# Replacements in a nanobody directed at an AsnC/Lrp ligand-binding domain

The target was a transcription regulator AsnC/Lrp ligand binding domain-containing protein from a marine sediment metagenome.

Target sequence: MRTAFLLLNMVLDYNKLYVEELWTRPEVKYAYNVHGAYDVVVKVECDSMEAVKDFIVKEIRTNPDLKSSLTMLVVTGFTVAR

Starting nanobody, numbered sequentially along the chain: QVQLQESGGGLVQAGGSLKLSCTASGLTSSITGMGWFRQIARKKREFVASIRFSDSSTNYLDSVKGRFIISRDDAKNTLYLQMNSLKPEDTAVYYCAAPEEEEGPYYIRWKMYWGQGTQVTVSS

Predicted starting complex, target first:
């Protein structure tokens, strides 16, 4: 299982609807509108790094309202269910 | 610094043709393709056509297939869009675009570069 965090800059106000749409994708573990240098933060989990890159190309970059993104590849870490 | 400038827009009758050009400067090896998008007033930009530099493979919006032809000069500084059999529905601002991807060991950065746009108006 490979994990990445996607930081997205978007063009328009409908980021809220985009975040809701992202939640429908099985690869997406969470997605939030945020304040700061980026507009949206997304956590994705896939079976391989190739699958992560494929998801980004096919499902993220196909949105013409995407201005730019930074994908951070997880090296190590833990998820705590509480 | 990547700069894209479109030209060739104008007013044309339905059924007519136009050829758009996009002059590119500052392209890096991280830019492996280019494309055209269009924006009809008060709507999202929509993809029109793209070309991959490595093998010249192309992709088109379904509604323009067979009418529009994307091409690139062998010198690789200019992108073209030949628009034939134009319809009033093709009226839009047309944008040249180039995606840039940088992959490091722990990150992937991506950015779309855009031109300023050129107006195409198709009268009925």

All structures and binding effects described here were computed rather than measured.

## Trp110→Gly + Lys111→Val

In the nanobody's CDR3 loop, Trp110 lay against target Arg61, Leu66 and Ser68 and made a backbone hydrogen bond with Ser69, while Lys111 touched target Ser68. The candidate was predicted to bind far worse than the starting design. No reliable pose emerged; removing the large ring and loosening the backbone with glycine may have contributed.

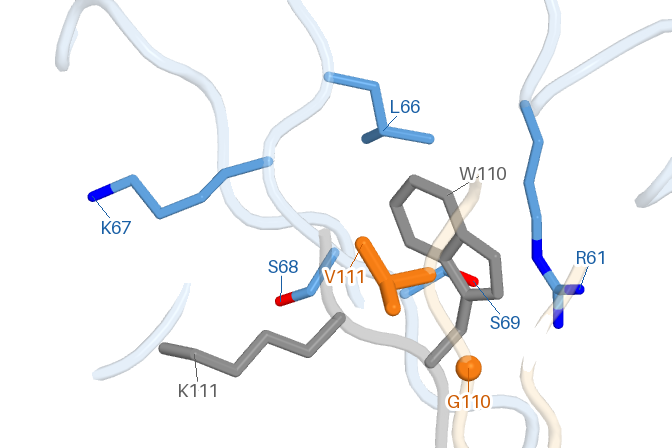
Trp110→Gly + Lys111→Val near target Arg61 and Leu66 to Ser69, with old side chains gray, new ones orange and target residues blue. Dashes in these pictures mark polar contacts in a single prediction; some don't hold up in repeat predictions, and the text doesn't count them.

## Pro99→Glu + Tyr107→Trp

Within CDR3, Pro99 had no stable target contact, and Tyr107 rested on target Leu70. The pair was expected to help, and the candidate became the working design. Glu99 also found no steady partner, Trp107 only grazed target Leu70, Thr71 and Leu73, and nanobody Arg109 lost its contact with Leu70. These contacts did not explain the gain.

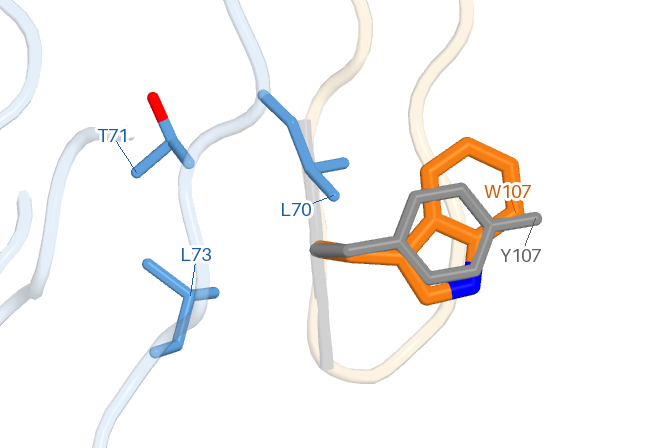
Tyr107→Trp beside target Leu70, Thr71 and Leu73.

## Lys111→Tyr

Lys111, which touched target Ser68, was replaced alone. By the model, this candidate was less likely to bind than the working design. Tyr111 kept that contact and both hydrogen-bonded to and leaned on target Lys67, so the added contacts offered no explanation for the decline.

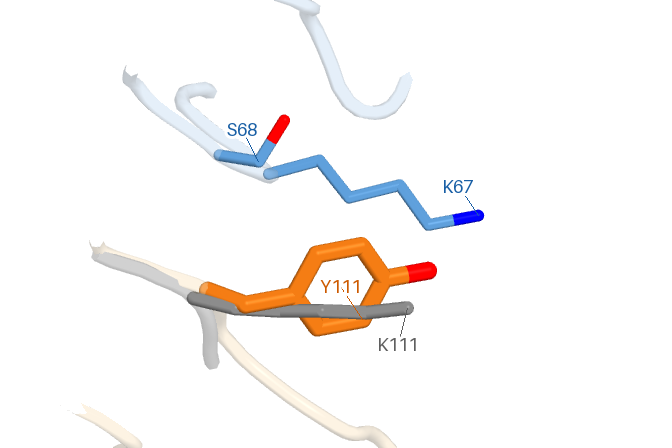
Lys111→Tyr beside target Lys67 and Ser68.

## Ile108→Ser + Met112→Trp

Both CDR3 residues paired with a target strand through backbone hydrogen bonds, Ile108 with Thr71 and Met112 with Lys67; Ile108 also lay against target Lys53. The replacements were expected to hurt severely, and the model could not place the nanobody with confidence. Losing a strand-favoring side chain or adding a bulky ring could each have disturbed the pairing.

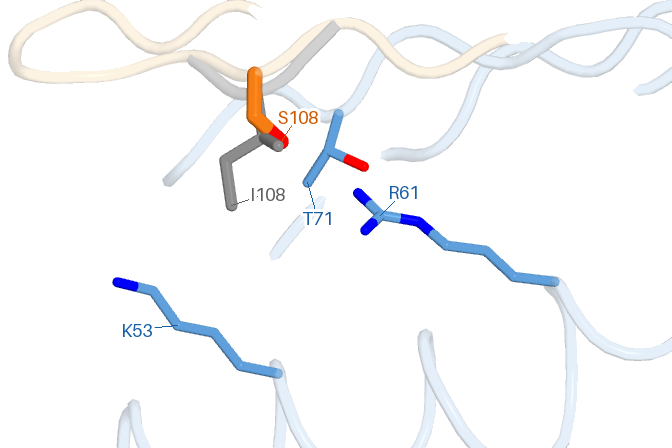
Ile108→Ser with target Lys53, Arg61 and Thr71.

## Tyr106→Phe + Ile108→Tyr

Tyr106, also in CDR3, made a backbone hydrogen bond with target Leu73 and touched Val75, while Ile108 met target Lys53 and Thr71. Much worse binding was predicted, again without a dependable pose. Deleting a hydroxyl was the milder change, which made crowding by Tyr108 a plausible but untested cause.

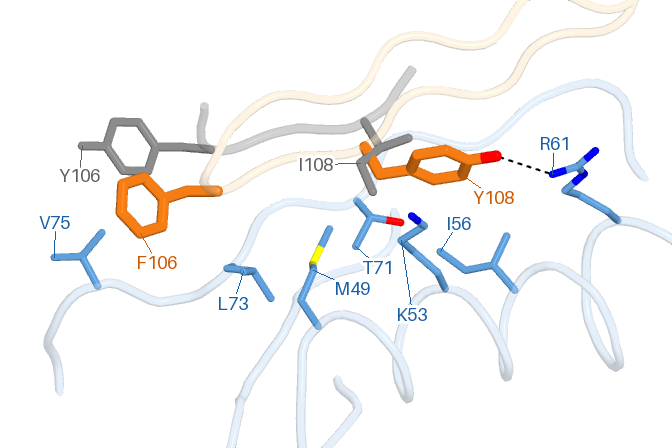
Tyr106→Phe + Ile108→Tyr among target residues including Lys53, Thr71, Leu73 and Val75.

## Ile108→Glu + Lys111→Glu

Acids replaced Ile108, beside target Lys53 and Thr71, and Lys111, beside target Ser68. The model made this candidate far less likely to bind. Glu108 kept the backbone bond and formed a salt bridge with target Arg61, while Glu111 kept its Ser68 contact and bridged to target Lys67. The new charge pairs perhaps could not repay the loss of isoleucine's nonpolar packing against Lys53.

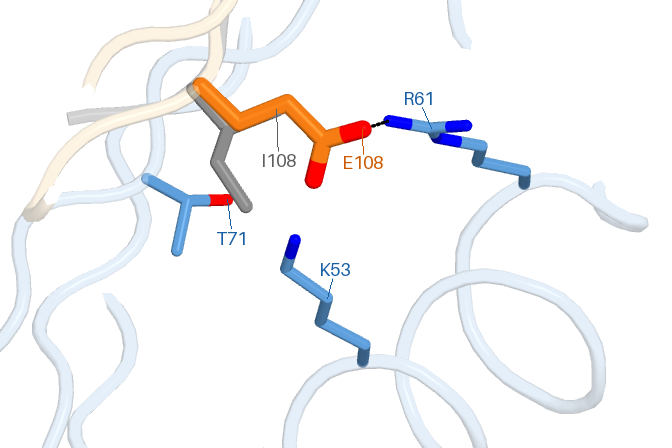
Ile108→Glu with target Lys53, Arg61 and Thr71.

## Tyr106→Asp + Met112→Arg

Tyr106 contacted target Leu73 and Val75, whereas Met112 offered only its backbone bond to target Lys67. This candidate was predicted to bind better and became the working design.

Asp106 preserved both contacts. Arg112 kept the backbone bond and added hydrogen bonds to the backbone of target Arg61, Asn63 and Leu66. In the nanobody framework, Phe37 and Arg45 gained contact with target Pro64, and Phe47 with Thr62. Arginine can donate hydrogen bonds to several carbonyls at once and may have anchored this target loop, although Asp106 could have shared in the gain.

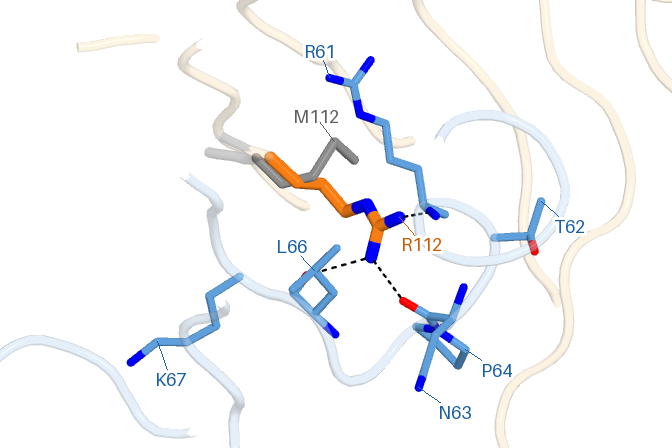
Met112→Arg beside target Arg61 to Pro64, Leu66 and Lys67.

## Glu101→Tyr + Lys111→Gly

Glu101 in CDR3 formed a salt bridge with target Arg61, and Lys111 touched target Ser68. Together the replacements were expected to hurt greatly. The nanobody adopted a different pose, in which Tyr101 scarcely reached Arg61 and Gly111 had no steady contact. Both the missing charge pair and a more flexible backbone were possible causes.

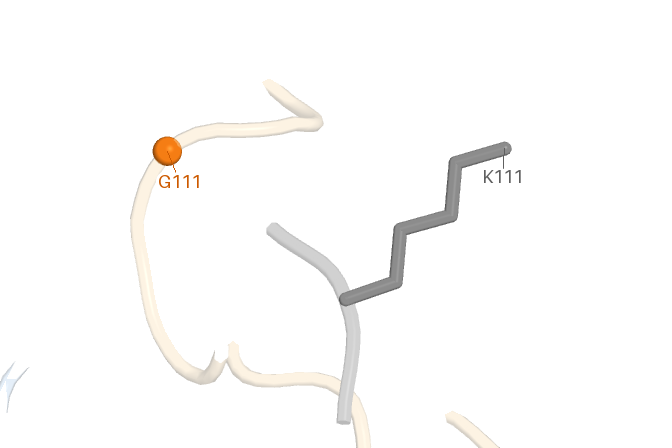
Lys111→Gly with the old binder laid onto the new pose and no target residue close enough to draw.

## Trp110→Tyr

Trp110 sat against target Arg61, Leu66 and Ser68, with its backbone bonded to Ser69. Predicted binding was about the same, and tryptophan was retained. Tyr110 reproduced all these contacts, and nanobody Arg112 added a bond to the backbone of target Pro64. The smaller ring apparently did the same job.

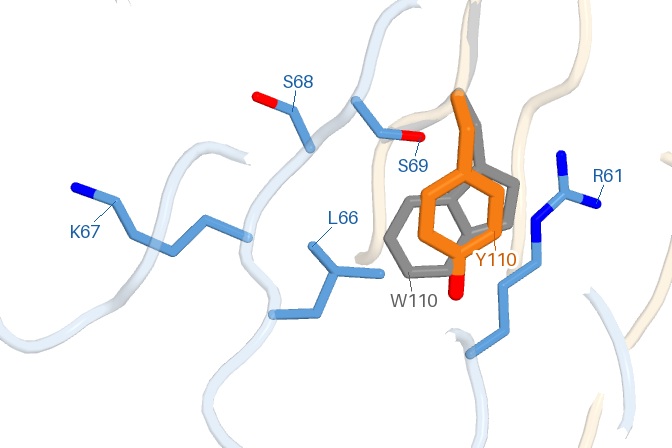
Trp110→Tyr with target Arg61 and Leu66 to Ser69.

## Glu101→Trp + Trp110→His

Both original residues engaged target Arg61, Glu101 by charge and Trp110 by packing that extended to Leu66 and Ser68. The candidate was predicted to bind far worse. Trp101 lay on target Ile56 and Val57, His110 touched target Ile60 while keeping the Ser69 backbone bond, and nanobody Trp114 left target Pro64. The new nonpolar contacts seemingly could not substitute for the hold on Arg61.

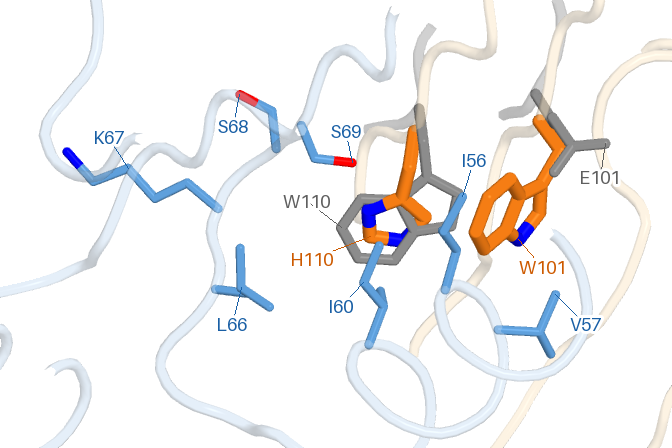
Glu101→Trp + Trp110→His with target Ile56, Val57, Ile60 and Leu66 to Ser69.

## Glu101→Asp

The acid paired with target Arg61 was shortened by one methylene group. This was expected to hurt. Asp101 still made the salt bridge, but nanobody Phe47 and Trp114 lost contact with target Thr62 and Pro64, respectively. Reaching Arg61 with a shorter side chain may have shifted the framework away from the target loop.

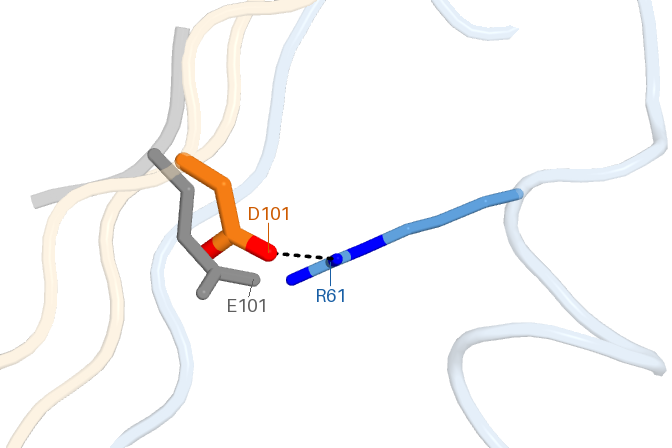
Glu101→Asp with target Arg61.

## Asp106→His + Arg112→Gln

Asp106 contacted target Leu73 and Val75, while Arg112 bonded to the backbone of target Arg61, Asn63, Leu66 and Lys67. Binding became much less likely, by the model. His106 kept its contacts, but Gln112 retained only the Lys67 bond, and nanobody Phe47 and Trp114 parted from the target. Glutamine probably lacked the reach and the donors to hold the loop, though its effect was not isolated.

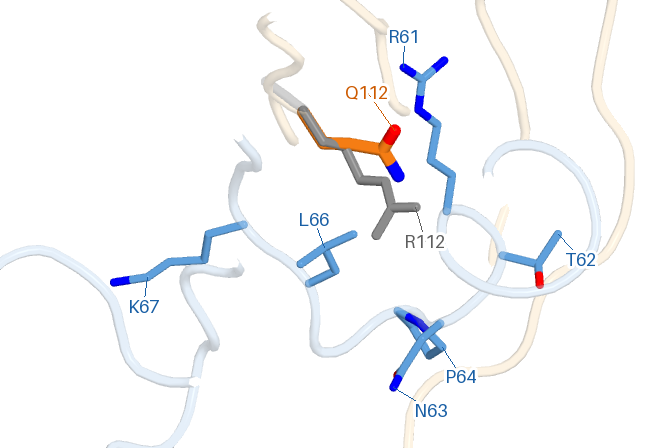
Arg112→Gln beside target Arg61 to Pro64, Leu66 and Lys67.

## Ile108→Leu

Ile108, resting on target Lys53 and backbone-bonded to Thr71, was exchanged for its isomer. The model predicted worse binding. Leu108 kept the bond but leaned on Thr71 instead of Lys53, and nanobody Trp107 settled onto target Leu70. Nonpolar character alone appeared insufficient; isoleucine's branching next to the backbone may better suit a paired strand.

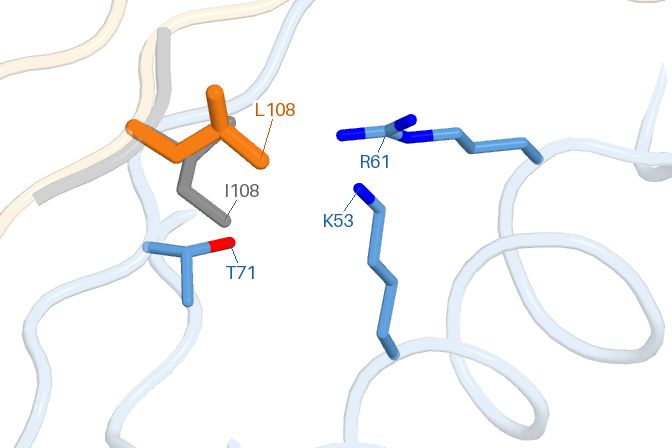
Ile108→Leu with target Lys53, Arg61 and Thr71.

## Trp110→Gln

An amide replaced the ring that lay on target Arg61, Leu66 and Ser68, next to the backbone bond with Ser69. The candidate was more likely to bind, by the model, and was carried forward as the working design.

Gln110 gave up Leu66 but kept the other contacts, and its side chain hydrogen-bonded to both the backbone and the side chain of target Ser69. Elsewhere, nanobody Arg52 formed a salt bridge with target Glu50, Glu99 met target Arg61 and Trp107 met target Leu70, while Lys111 left target Ser68. The amide probably satisfied polar groups that the rings had not, and its smaller size may have let the nanobody settle differently.

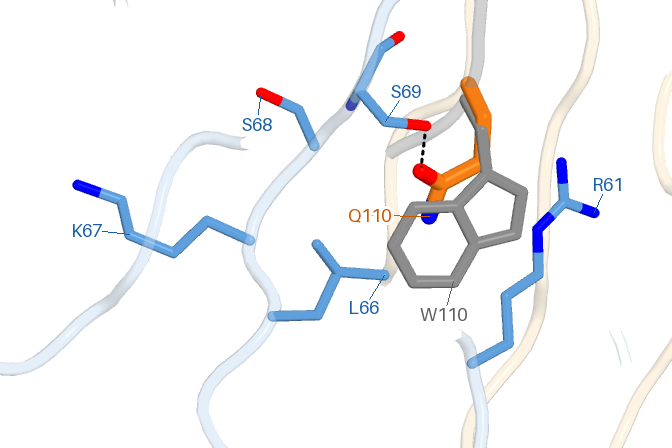
Trp110→Gln with target Arg61 and Leu66 to Ser69.

## Arg52→Gln + Glu99→Ala

Arg52 in CDR2 paired with Glu50 on a target helix, and Glu99 lay against target Arg61. A large loss in binding was predicted. Gln52 hydrogen-bonded to Arg61 instead, Ala99 had no stable contact, and nanobody Gln110 lost its Ser68 contact and its side-chain bond to the Ser69 backbone. One or both charged residues may have helped to position the central contacts.

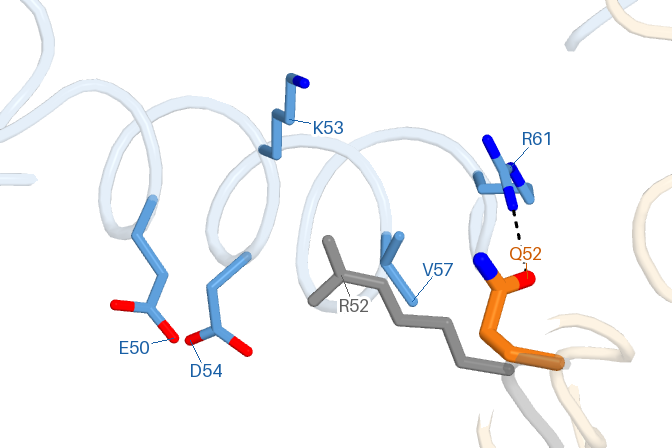
Arg52→Gln with target Glu50, Lys53, Asp54, Val57 and Arg61.

## Arg52→Trp + Gln110→Leu

Nonpolar residues replaced Arg52, the partner of target Glu50, and Gln110, which touched target Arg61 and Ser68 and bonded to Ser69. The pair was expected to hurt badly. Both new side chains pressed on Arg61, and only the backbone bond to Ser69 survived. Nanobody Glu99 took over the Arg61 salt bridge from Glu101, and Asp106 left target Val75. Packing seemed a poor exchange for the polar interactions.

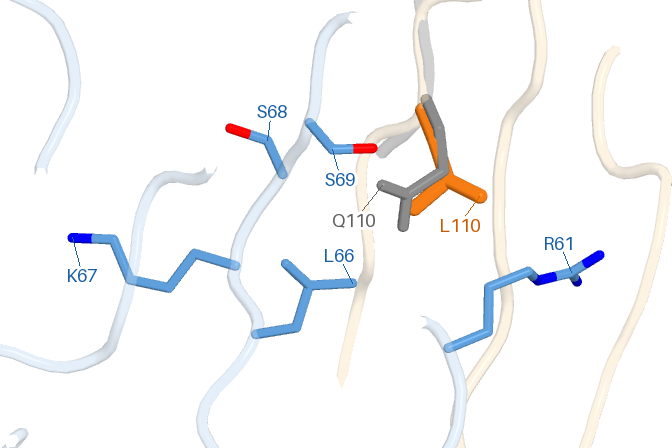
Gln110→Leu with target Arg61 and Leu66 to Ser69.

## Arg112→Trp

Arg112 now bonded to the backbone of target Arg61, Asn63 and Lys67 and touched Leu66. With tryptophan, the nanobody was predicted to bind far worse. Only a bond to the Arg61 backbone remained at this position. Nanobody Glu99 switched to a salt bridge with Arg61 and Lys111 regained target Ser68, but Arg52 lost target Glu50 and Gln110 lost Ser68. A rigid ring with a single donor presumably could not reproduce arginine's network.

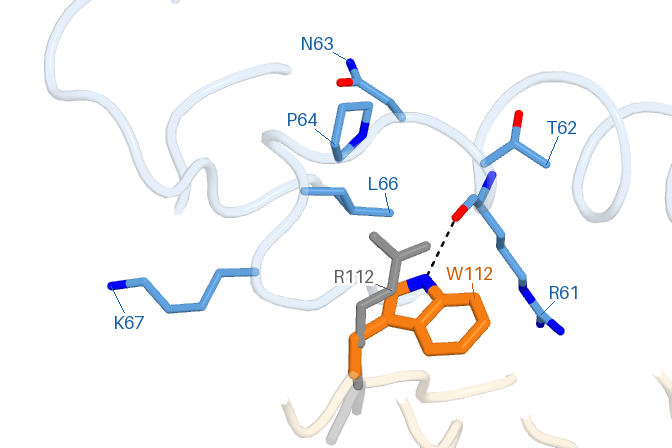
Arg112→Trp beside target Arg61 to Pro64, Leu66 and Lys67.

## Asp106→Tyr + Gln110→Tyr

Asp106 met target Leu73 and Val75, and Gln110 met target Arg61, Ser68 and Ser69. The model judged this candidate far less likely to bind. Tyr106 kept its contacts, while Tyr110 added packing on target Leu66 but lacked the side-chain bonds to Ser69. Nanobody Arg52, Glu99 and Trp107 lost their target contacts, although Lys111 and Arg112 gained others. Since tyrosine had earlier matched tryptophan at position 110, it probably undid glutamine's advantage, and Tyr106 may have added to the loss.

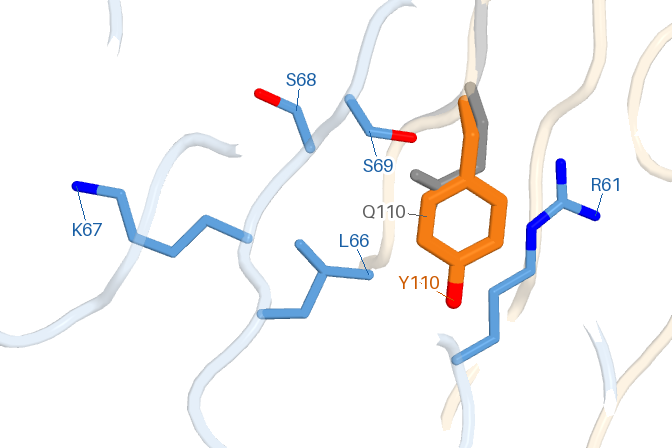
Gln110→Tyr with target Arg61 and Leu66 to Ser69.

## The final design

The best design carried Pro99→Glu + Tyr106→Asp + Tyr107→Trp + Trp110→Gln + Met112→Arg. It was predicted to bind far better than the starting nanobody, with a confidently modelled interface.

Final sequence: QVQLQESGGGLVQAGGSLKLSCTASGLTSSITGMGWFRQIARKKREFVASIRFSDSSTNYLDSVKGRFIISRDDAKNTLYLQMNSLKPEDTAVYYCAAEEEEEGPDWIRQKRYWGQGTQVTVSS

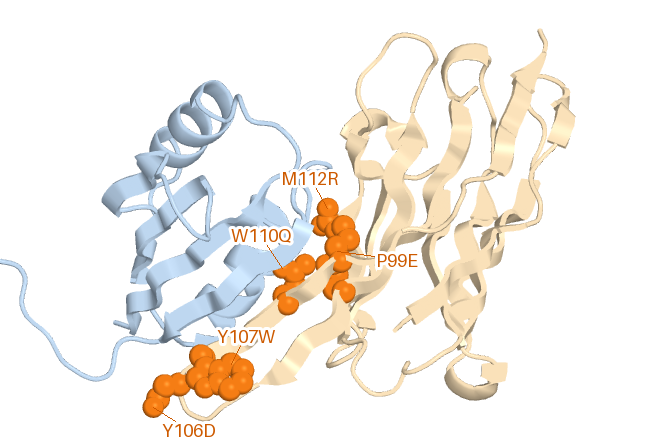
The whole final complex, with the target pale blue, the binder pale orange and the side chains that differ from the start as orange spheres.

## What the predictions favored for this target

The predictions favored a CDR3 that paired with the target strand, with nanobody positions 106, 108, 110 and 112 backbone-bonded to target Leu73, Thr71, Ser69 and Lys67, respectively. Position 108 preferred isoleucine, even over leucine. Position 110 did best with glutamine, whose amide could bond to Ser69, and position 112 with arginine, which could engage the backbone of the target loop. Asp106 and Trp107 were retained, but neither was tested alone.

Around this core, the model favored nanobody Glu101 against target Arg61, where length mattered as well as charge. The final interface also paired nanobody Arg52 with target Glu50 and Glu103 with Lys53, placed Glu99 against Arg61, and rested framework Phe37, Arg45 and Phe47 on the target loop at Thr62 and Pro64.

The predictions argued against tryptophan at 112, tyrosine at 111 and a shorter acid at 101. Combinations that put glycine in the paired strand or exchanged polar partners for nonpolar bulk also fared poorly. Added contacts, even salt bridges, did not by themselves improve predicted binding.